A tryptophan, set on a strand among other nonpolar side chains, marked the binding site on this target, a DUF6881 domain-containing protein from Streptomyces.

Target sequence: MTNFAPADSRDRRYWKVSWHHRFVEEPITLYSELGEDGCEVRRVEEFRDGTAGWADGRGHSARTFLAEVPFGDLAEVAAQEEFTPFLIGRREFEAVWERARRGAPRVG

Starting minibinder, 91 residues: MTLFEAARELIERKGSDRVSVEDFREFVEEFRAEAERRGDEAGLAQALYLEVQLAKAEERGEDVEVDLPRVARQAFSASFAQPDALRRLLQ

The predicted pose of the binder on its target:
């Protein structure tokens, strides 16, 4: 390996977004792995009951899908009162991802 | 009114999760007008995404049905998107 990892692994950012709402069936926390140019490459959605959905480029669980447009800046999301976003590390994202993959079957 | 509240109201009125292009057009127009009135930046980003989907549905034909819950979930993600990325979808 050179002194640099492949560009995709070096450019990955991980977001955790708390979404403040009163809906029963919509997620309350969204986790995103963002690749080059802000494209979402993995997603986990957590629901009030503690269940989770997941998506990546190869498949997804029920009703969870990757975003179709690149993400912008965390600060712009933070300016929206219904969201509280955080940058997180790969390890936290991987833990959430593995839990979602164990708990929710692939449907597509 | 939020995107999901508006979508649920339309679904209940029509009795179906799948709505006509005509019904979707009216939904999108009403949603955008409300977001503009309130100065709701997240709502405006969502409206732009919905407008892209409306244009695609209109291009496919009048008999196309729109899966409203799925489109609403995608429009929600537009709250995180760059404005330029959303505008490029219209091209």
């Amino acid at each position: 390996m050179t002194n640099f990892a492949p560009a995709d692994s070096r450019d990955r950012r991980y977001w955790k977004v708390s979404w403040h709402h009163r809906f029963v069936e919509e997620p309350i926390t969204l986790y995103s792995e963002l690749g080059e140019d802000g494209c979402e490459v993995r997603r986990v959605e957590e629901f009030r009951d503690g269940t989770a959905g997941w998506a990546d480029g190869r498949g997804h669980s029920a009703r969870t899908f990757l975003a179709e447009v690149p993400f912008g800046d965390l600060a712009e999301v933070a300016a929206q009162e219904e969201f509280t976003p955080f940058l997180i590390g790969r390890r936290e994202f991987e833990a959430v991802w593995e839990r979602a993959r164990r708990g929710a079957p692939r449907v597509g | 009114m939020t995107l999901f509240e508006a979508a649920r109201e339309l679904i209940e009125r029509k009795g179906s999760d799948r709505v006509s292009v005509e019904d979707f057009r009216e939904f999108v127009e009403e949603f955008r007008a409300e977001a503009e009135r309130r100065g709701d930046e997240a709502g405006l980003a969502q409206a732009l995404y919905l407008e892209v989907q409306l244009a695609k549905a209109e291009e496919r034909g009048e008999d196309v049905e729109v899966d409203l819950p799925r489109v609403a979930r995608q429009a929600f993600s537009a709250s995180f998107a760059q404005p330029d990325a959303l505008r490029r979808l219209l091209q």

The binder met the site mainly through helix 4, with helices 1, 3 and 5 contributing around it. All structures and binding outcomes here were predicted by computer rather than measured. Residues belong to the binder unless marked as the target's.

Predicted affinity after Phe80 to Leu, in helix 4, stood below that of the starting design, which remained the running best. Leucine kept the backbone hydrogen bond with target Gly72 and still met target Phe71, Val77 and Phe83, but lost target Val17. It probably filled this hydrophobic pocket less fully.

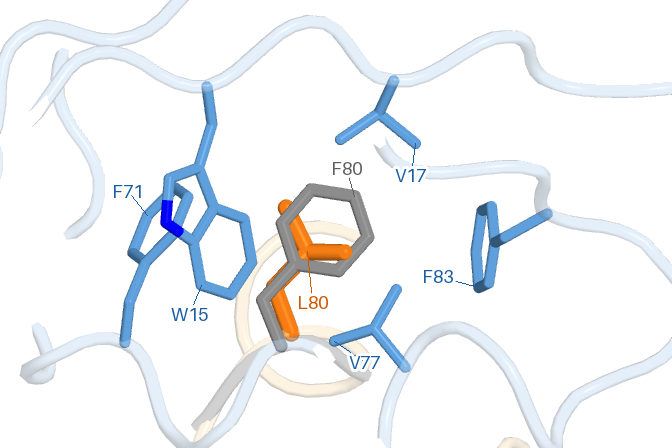
Phe80 to Leu, with the old side chain gray, the new one orange, and target Trp15, Val17, Phe71, Val77 and Phe83 blue. Throughout, dashed lines are the polar contacts of just the one model drawn; the discussion ignores those that don't recur across predictions.

Combining Ala42 to Arg, Ser77 to Ala and Phe80 to Leu brought a large loss of predicted affinity. The complex could not be modelled reliably. Alanine could not supply Ser77's hydrogen bond to target Arg43, which may have compounded the cost of leucine, while the effect of Arg42 in helix 3 was unresolved.

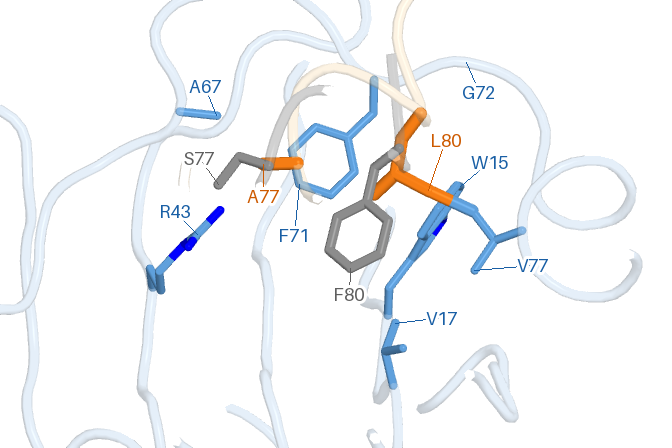
Phe80 to Leu and Ser77 to Ala, with target Val17, Arg43, Ala67, Phe71 and Val77.

The Leu44 to Glu design was predicted to bind better and became the running best. Neither side chain at this helix 3 position touched the target consistently, so the contacts did not explain the gain.

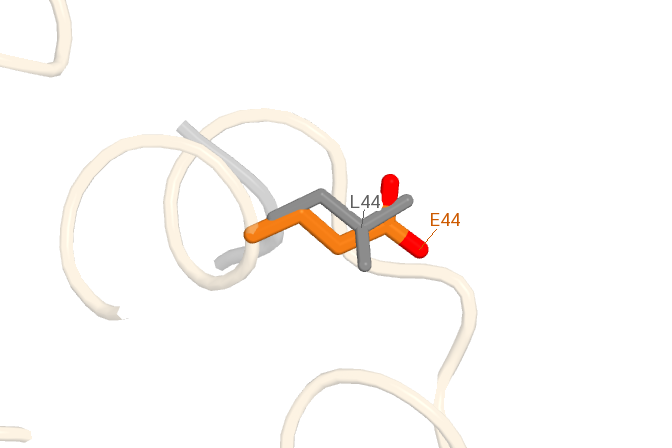
Leu44 to Glu, with no target residue near enough to draw.

Relative to the running best, Tyr49 to Phe in helix 3 seemed to disfavor the modelled complex. The ring still lay against target Glu68, but the hydrogen bond to it was gone, as were Gln74's bonds to the backbone of target Leu66 and Glu68. The hydroxyl may have steadied this polar network.

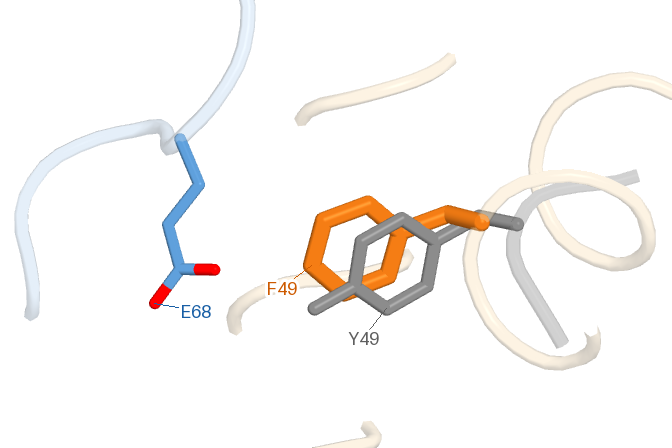
Tyr49 to Phe beside target Glu68.

The design with Glu62 to Ala, Ser77 to Ala and Phe80 to Leu was expected to bind far less avidly than the running best. No dependable binding mode emerged. Glu62, in a loop, had made no lasting contact, so suspicion fell on the helix 4 pair shared with the earlier triple mutant.

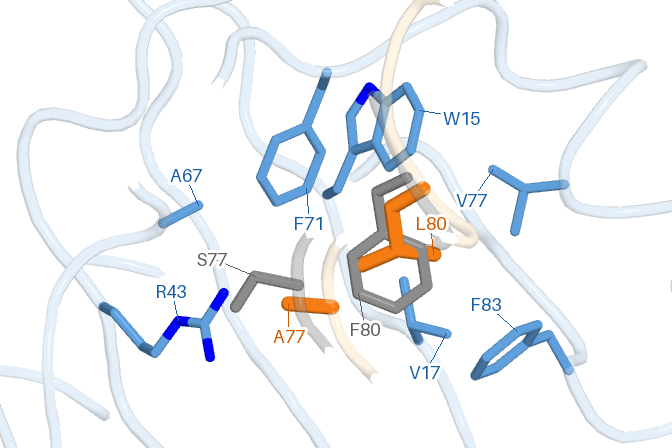
Phe80 to Leu and Ser77 to Ala, with target Arg43, Ala67, Phe71, Val77 and Phe83.

Computed affinity after Arg8 to Leu, in helix 1, fell below that of the running best. Arginine had formed a salt bridge with target Glu25, whereas leucine only grazed target Phe23 and Glu25. This acidic loop apparently preferred a long, positively charged partner.

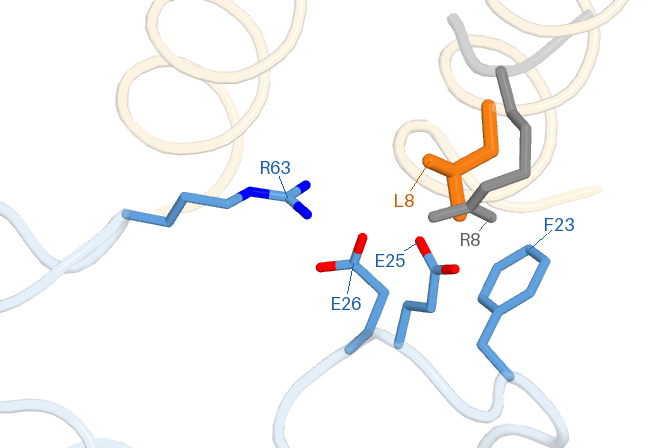
Arg8 to Leu near target Phe23, Glu25, Glu26 and Arg63.

Arg70 to Met, Arg73 to Leu and Phe80 to Ile, all in helix 4, gave a steep loss of predicted affinity. The binder's placement became uncertain. Arg70 had rested on target Phe65, Arg73 had paired with target Glu26 and Glu45, and Phe80 had filled its pocket, so no single mutation could be blamed.

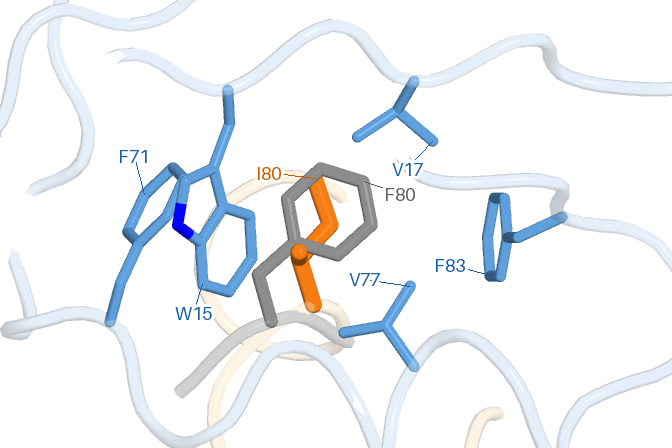
Phe80 to Ile, overlaid on the earlier design's pose, with target Val17, Phe71, Val77 and Phe83.

Arg73 to Met alone was compared with the running best, and its predicted binding was judged far worse. Again the model settled on no trustworthy complex. Arginine had bridged target Glu26 and Glu45, touched target Pro27 and hydrogen-bonded to the backbone of target Arg63, despite that residue's like charge. Methionine offered length without charge or hydrogen-bond donors, suggesting that the polar head was what counted.

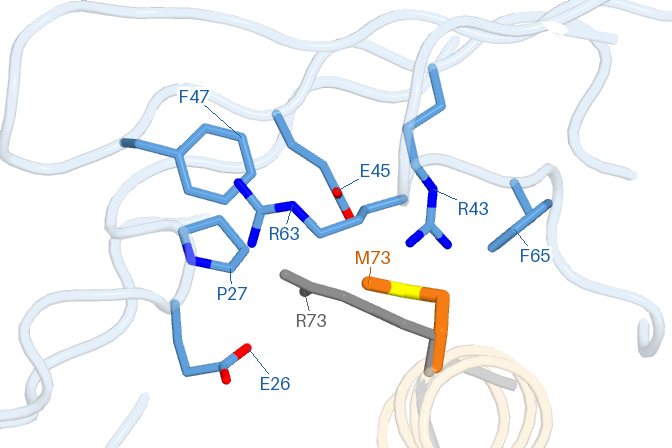
Arg73 to Met, overlaid on the earlier design's pose, with target Glu26, Pro27, Glu45 and Arg63.

Together, Ala42 to Arg, Pro69 to Ile and Ser79 to Gly appeared to favor complex formation in the model, and all were carried forward. Ala42 had only brushed target Gln80, but arginine lay against it and against target Phe83, which position 79 no longer touched. Ile69 in helix 4 reached target Arg63, as proline had not, and Asp17 gained a salt bridge to that residue. These additions may have outweighed the losses, including Phe80's contact with target Val17, but no mutation could take sole credit.

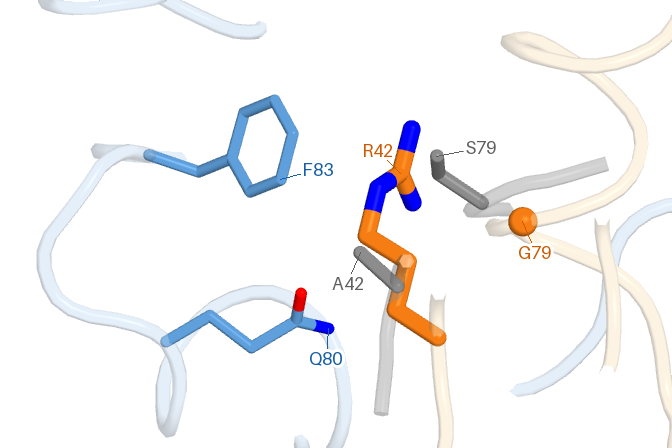
Ala42 to Arg and Ser79 to Gly, with target Gln80 and Phe83.

With Asp67 to Glu, Arg70 to Tyr and Phe76 to Tyr, the design was predicted to bind much less avidly than the running best. Both tyrosines kept their predecessors' packing partners, but target Arg63 lost its salt bridges to loop positions 67 and 17. Either that loss or a hydroxyl in nonpolar surroundings could have been costly.

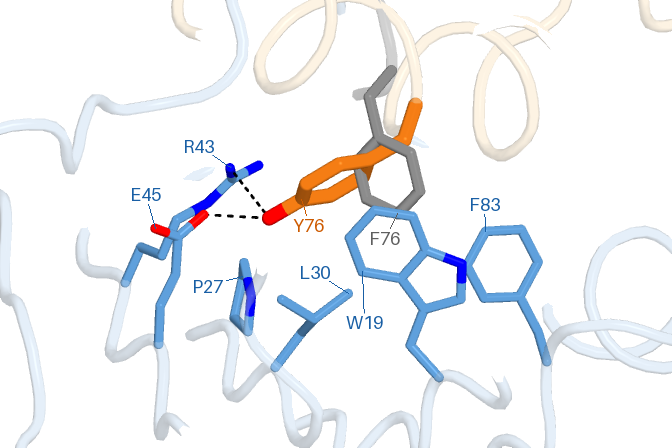
Phe76 to Tyr among target Trp19, Pro27, Leu30, Arg43, Glu45 and Phe83.

Modelled affinity after Arg8 to Lys stood below that of the running best. Arginine by then paired with both target Glu25 and Glu26. Lysine leaned on target Phe23 and kept only the bridge to target Glu26, suggesting that the broader guanidinium group spanned the acidic pair better.

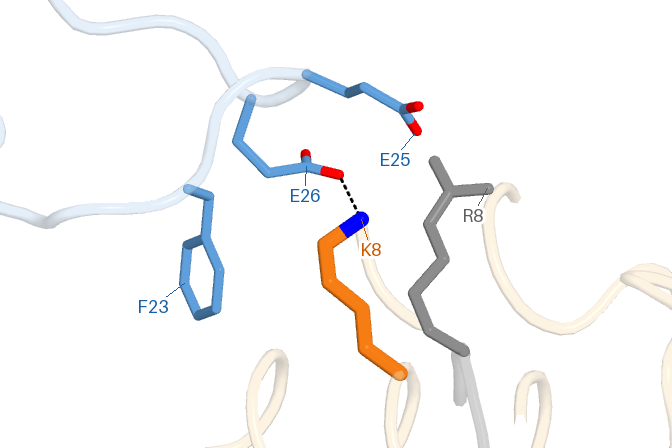
Arg8 to Lys with target Phe23, Glu25 and Glu26.

Thr2 to Ser, Arg42 to Leu and Glu62 to Ala produced a large drop in predicted affinity. Leu42 still met target Gln80 but not target Phe83, Ser2 lost a faint touch on target Phe23, and position 62 stayed out of the interface. Losing arginine's reach and charge was a plausible cause, though it was not isolated.

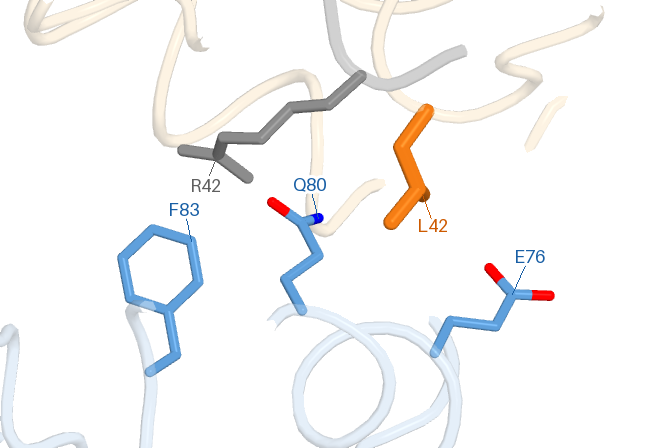
Arg42 to Leu near target Glu76, Gln80 and Phe83.

The Ser77 to Gly design was judged far worse than the running best in computed binding. Glycine gave up both the hydrogen bond to target Arg43 and the contact with target Ala67, and it may also have loosened helix 4.

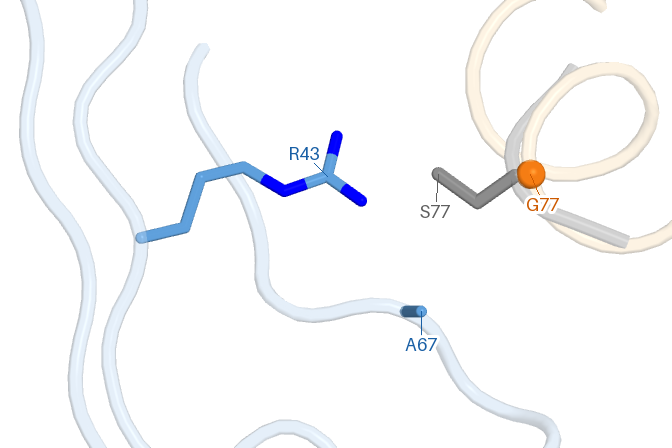
Ser77 to Gly beside target Arg43 and Ala67.

Leu89 to Trp, in helix 5, seemed to favor the predicted complex and joined the running best. Both side chains sat against target Val69, while Ala81 lost its contact there. The larger ring may have covered this nonpolar stretch of loop better, though the contacts alone did not show why it helped.

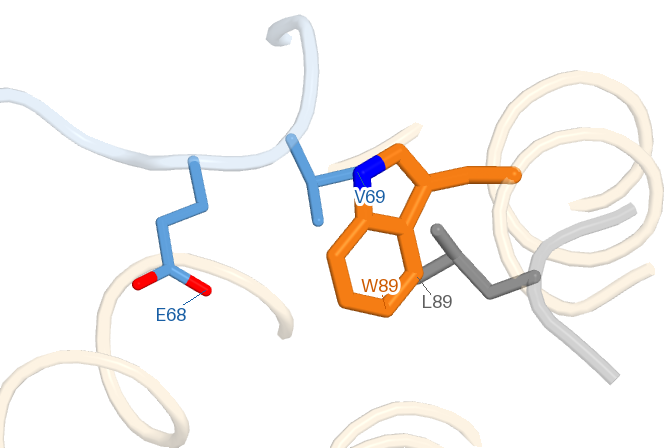
Leu89 to Trp with target Glu68 and Val69.

The design carrying Phe76 to Tyr as its only new mutation was expected to bind far less avidly than the running best. Tyrosine stayed on target Trp19 and Leu30, but both it and Arg42 lost target Phe83. This hydrophobic patch probably accommodated the hydroxyl poorly, which could also account for the earlier loss involving Tyr76.

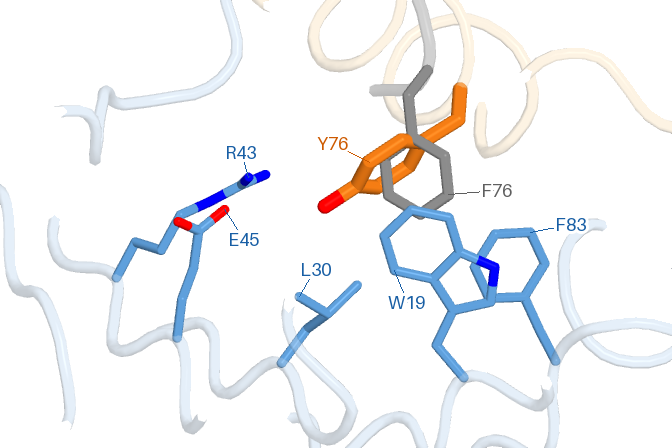
Phe76 to Tyr with target Trp19, Leu30, Arg43, Glu45 and Phe83.

Predicted affinity after Phe76 to Met rose above that of the running best, and the mutation was kept. Methionine held target Trp19 and Phe83 but not target Leu30. Elsewhere, Arg42 traded its contact with target Phe83 for a salt bridge to target Glu76, and Thr2 reached target Glu82. A flexible nonpolar chain may have let the surrounding interface settle more comfortably.

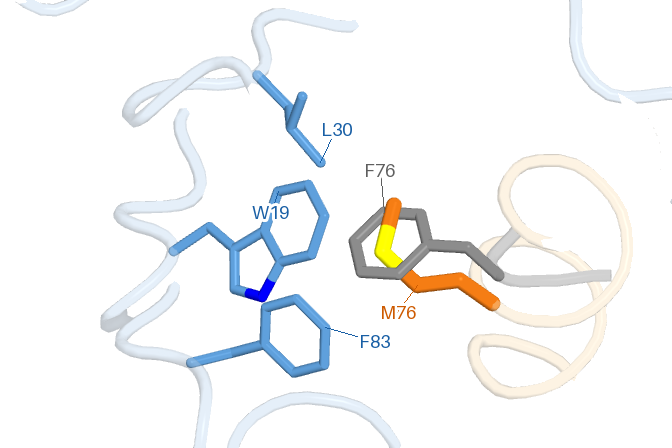
Phe76 to Met with target Trp19, Leu30 and Phe83.

Gln53 to Arg, Ser77 to Ala and Phe80 to Tyr led to a large loss of predicted affinity. Arg53, in helix 3, gained a salt bridge to target Glu68, but Gln74 lost its hold on that residue. Ala77 forfeited the bond to target Arg43, and Tyr80 lay against target Glu76, without the pocket contacts or the backbone bond to target Gly72. Together these losses probably outweighed the new charge pair.

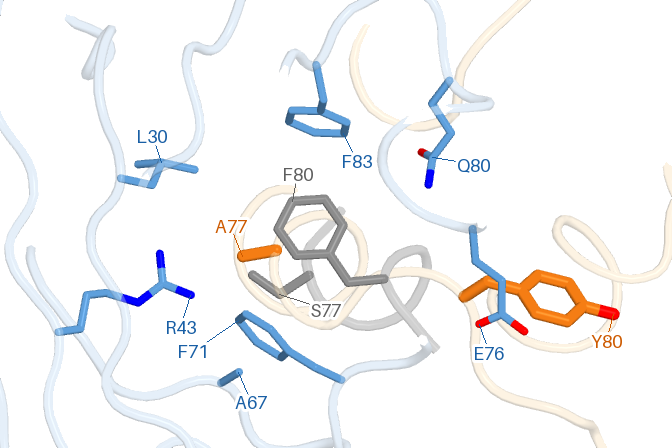
Phe80 to Tyr and Ser77 to Ala, with target Leu30, Arg43, Phe71, Glu76 and Phe83.

The best design overall carried Ala42 to Arg, Leu44 to Glu, Pro69 to Ile, Phe76 to Met, Ser79 to Gly and Leu89 to Trp. Its interface was modelled with confidence, and its predicted binding was far better than the starting design's.

Its sequence: MTLFEAARELIERKGSDRVSVEDFREFVEEFRAEAERRGDERGEAQALYLEVQLAKAEERGEDVEVDLIRVARQAMSAGFAQPDALRRWLQ

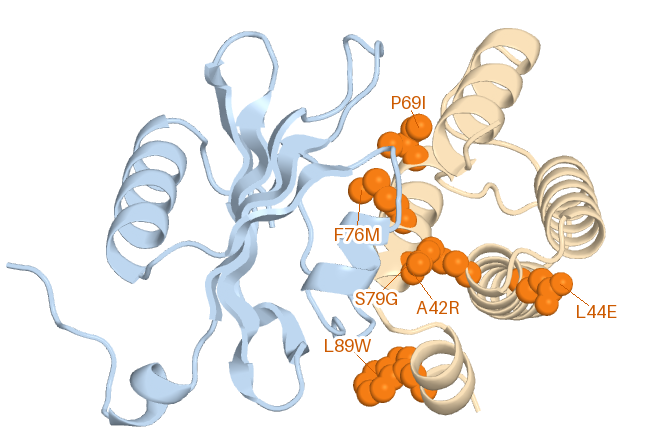
The whole final complex, with the target pale blue, the binder pale orange and the side chains that differ from the start as orange spheres.

The predictions favored an interface carried by helix 4, with nonpolar and polar anchors side by side. Phenylalanine at 80 suited the pocket of target Leu30, Phe71, Val77 and Phe83, and methionine at 76 suited target Trp19 and Phe83. Position 73 called for arginine against target Glu26 and Glu45, and position 77 for serine's hydroxyl against target Arg43. Around that core, the predictions preferred arginine at 8 for the target's acidic loop, tyrosine at 49 for target Glu68, and tryptophan at 89 over target Val69 and Pro70. Arg42, Ile69 and Gly79 were supported only as a group, and Glu44 helped without a steady contact.

They disfavored tyrosine at 76, leucine at 80, glycine at 77, phenylalanine at 49, and the replacements tried for Arg8 and Arg73, even lysine at 8. Every design that replaced Ser77 or Phe80 was predicted to bind worse, although most of those carried other mutations too.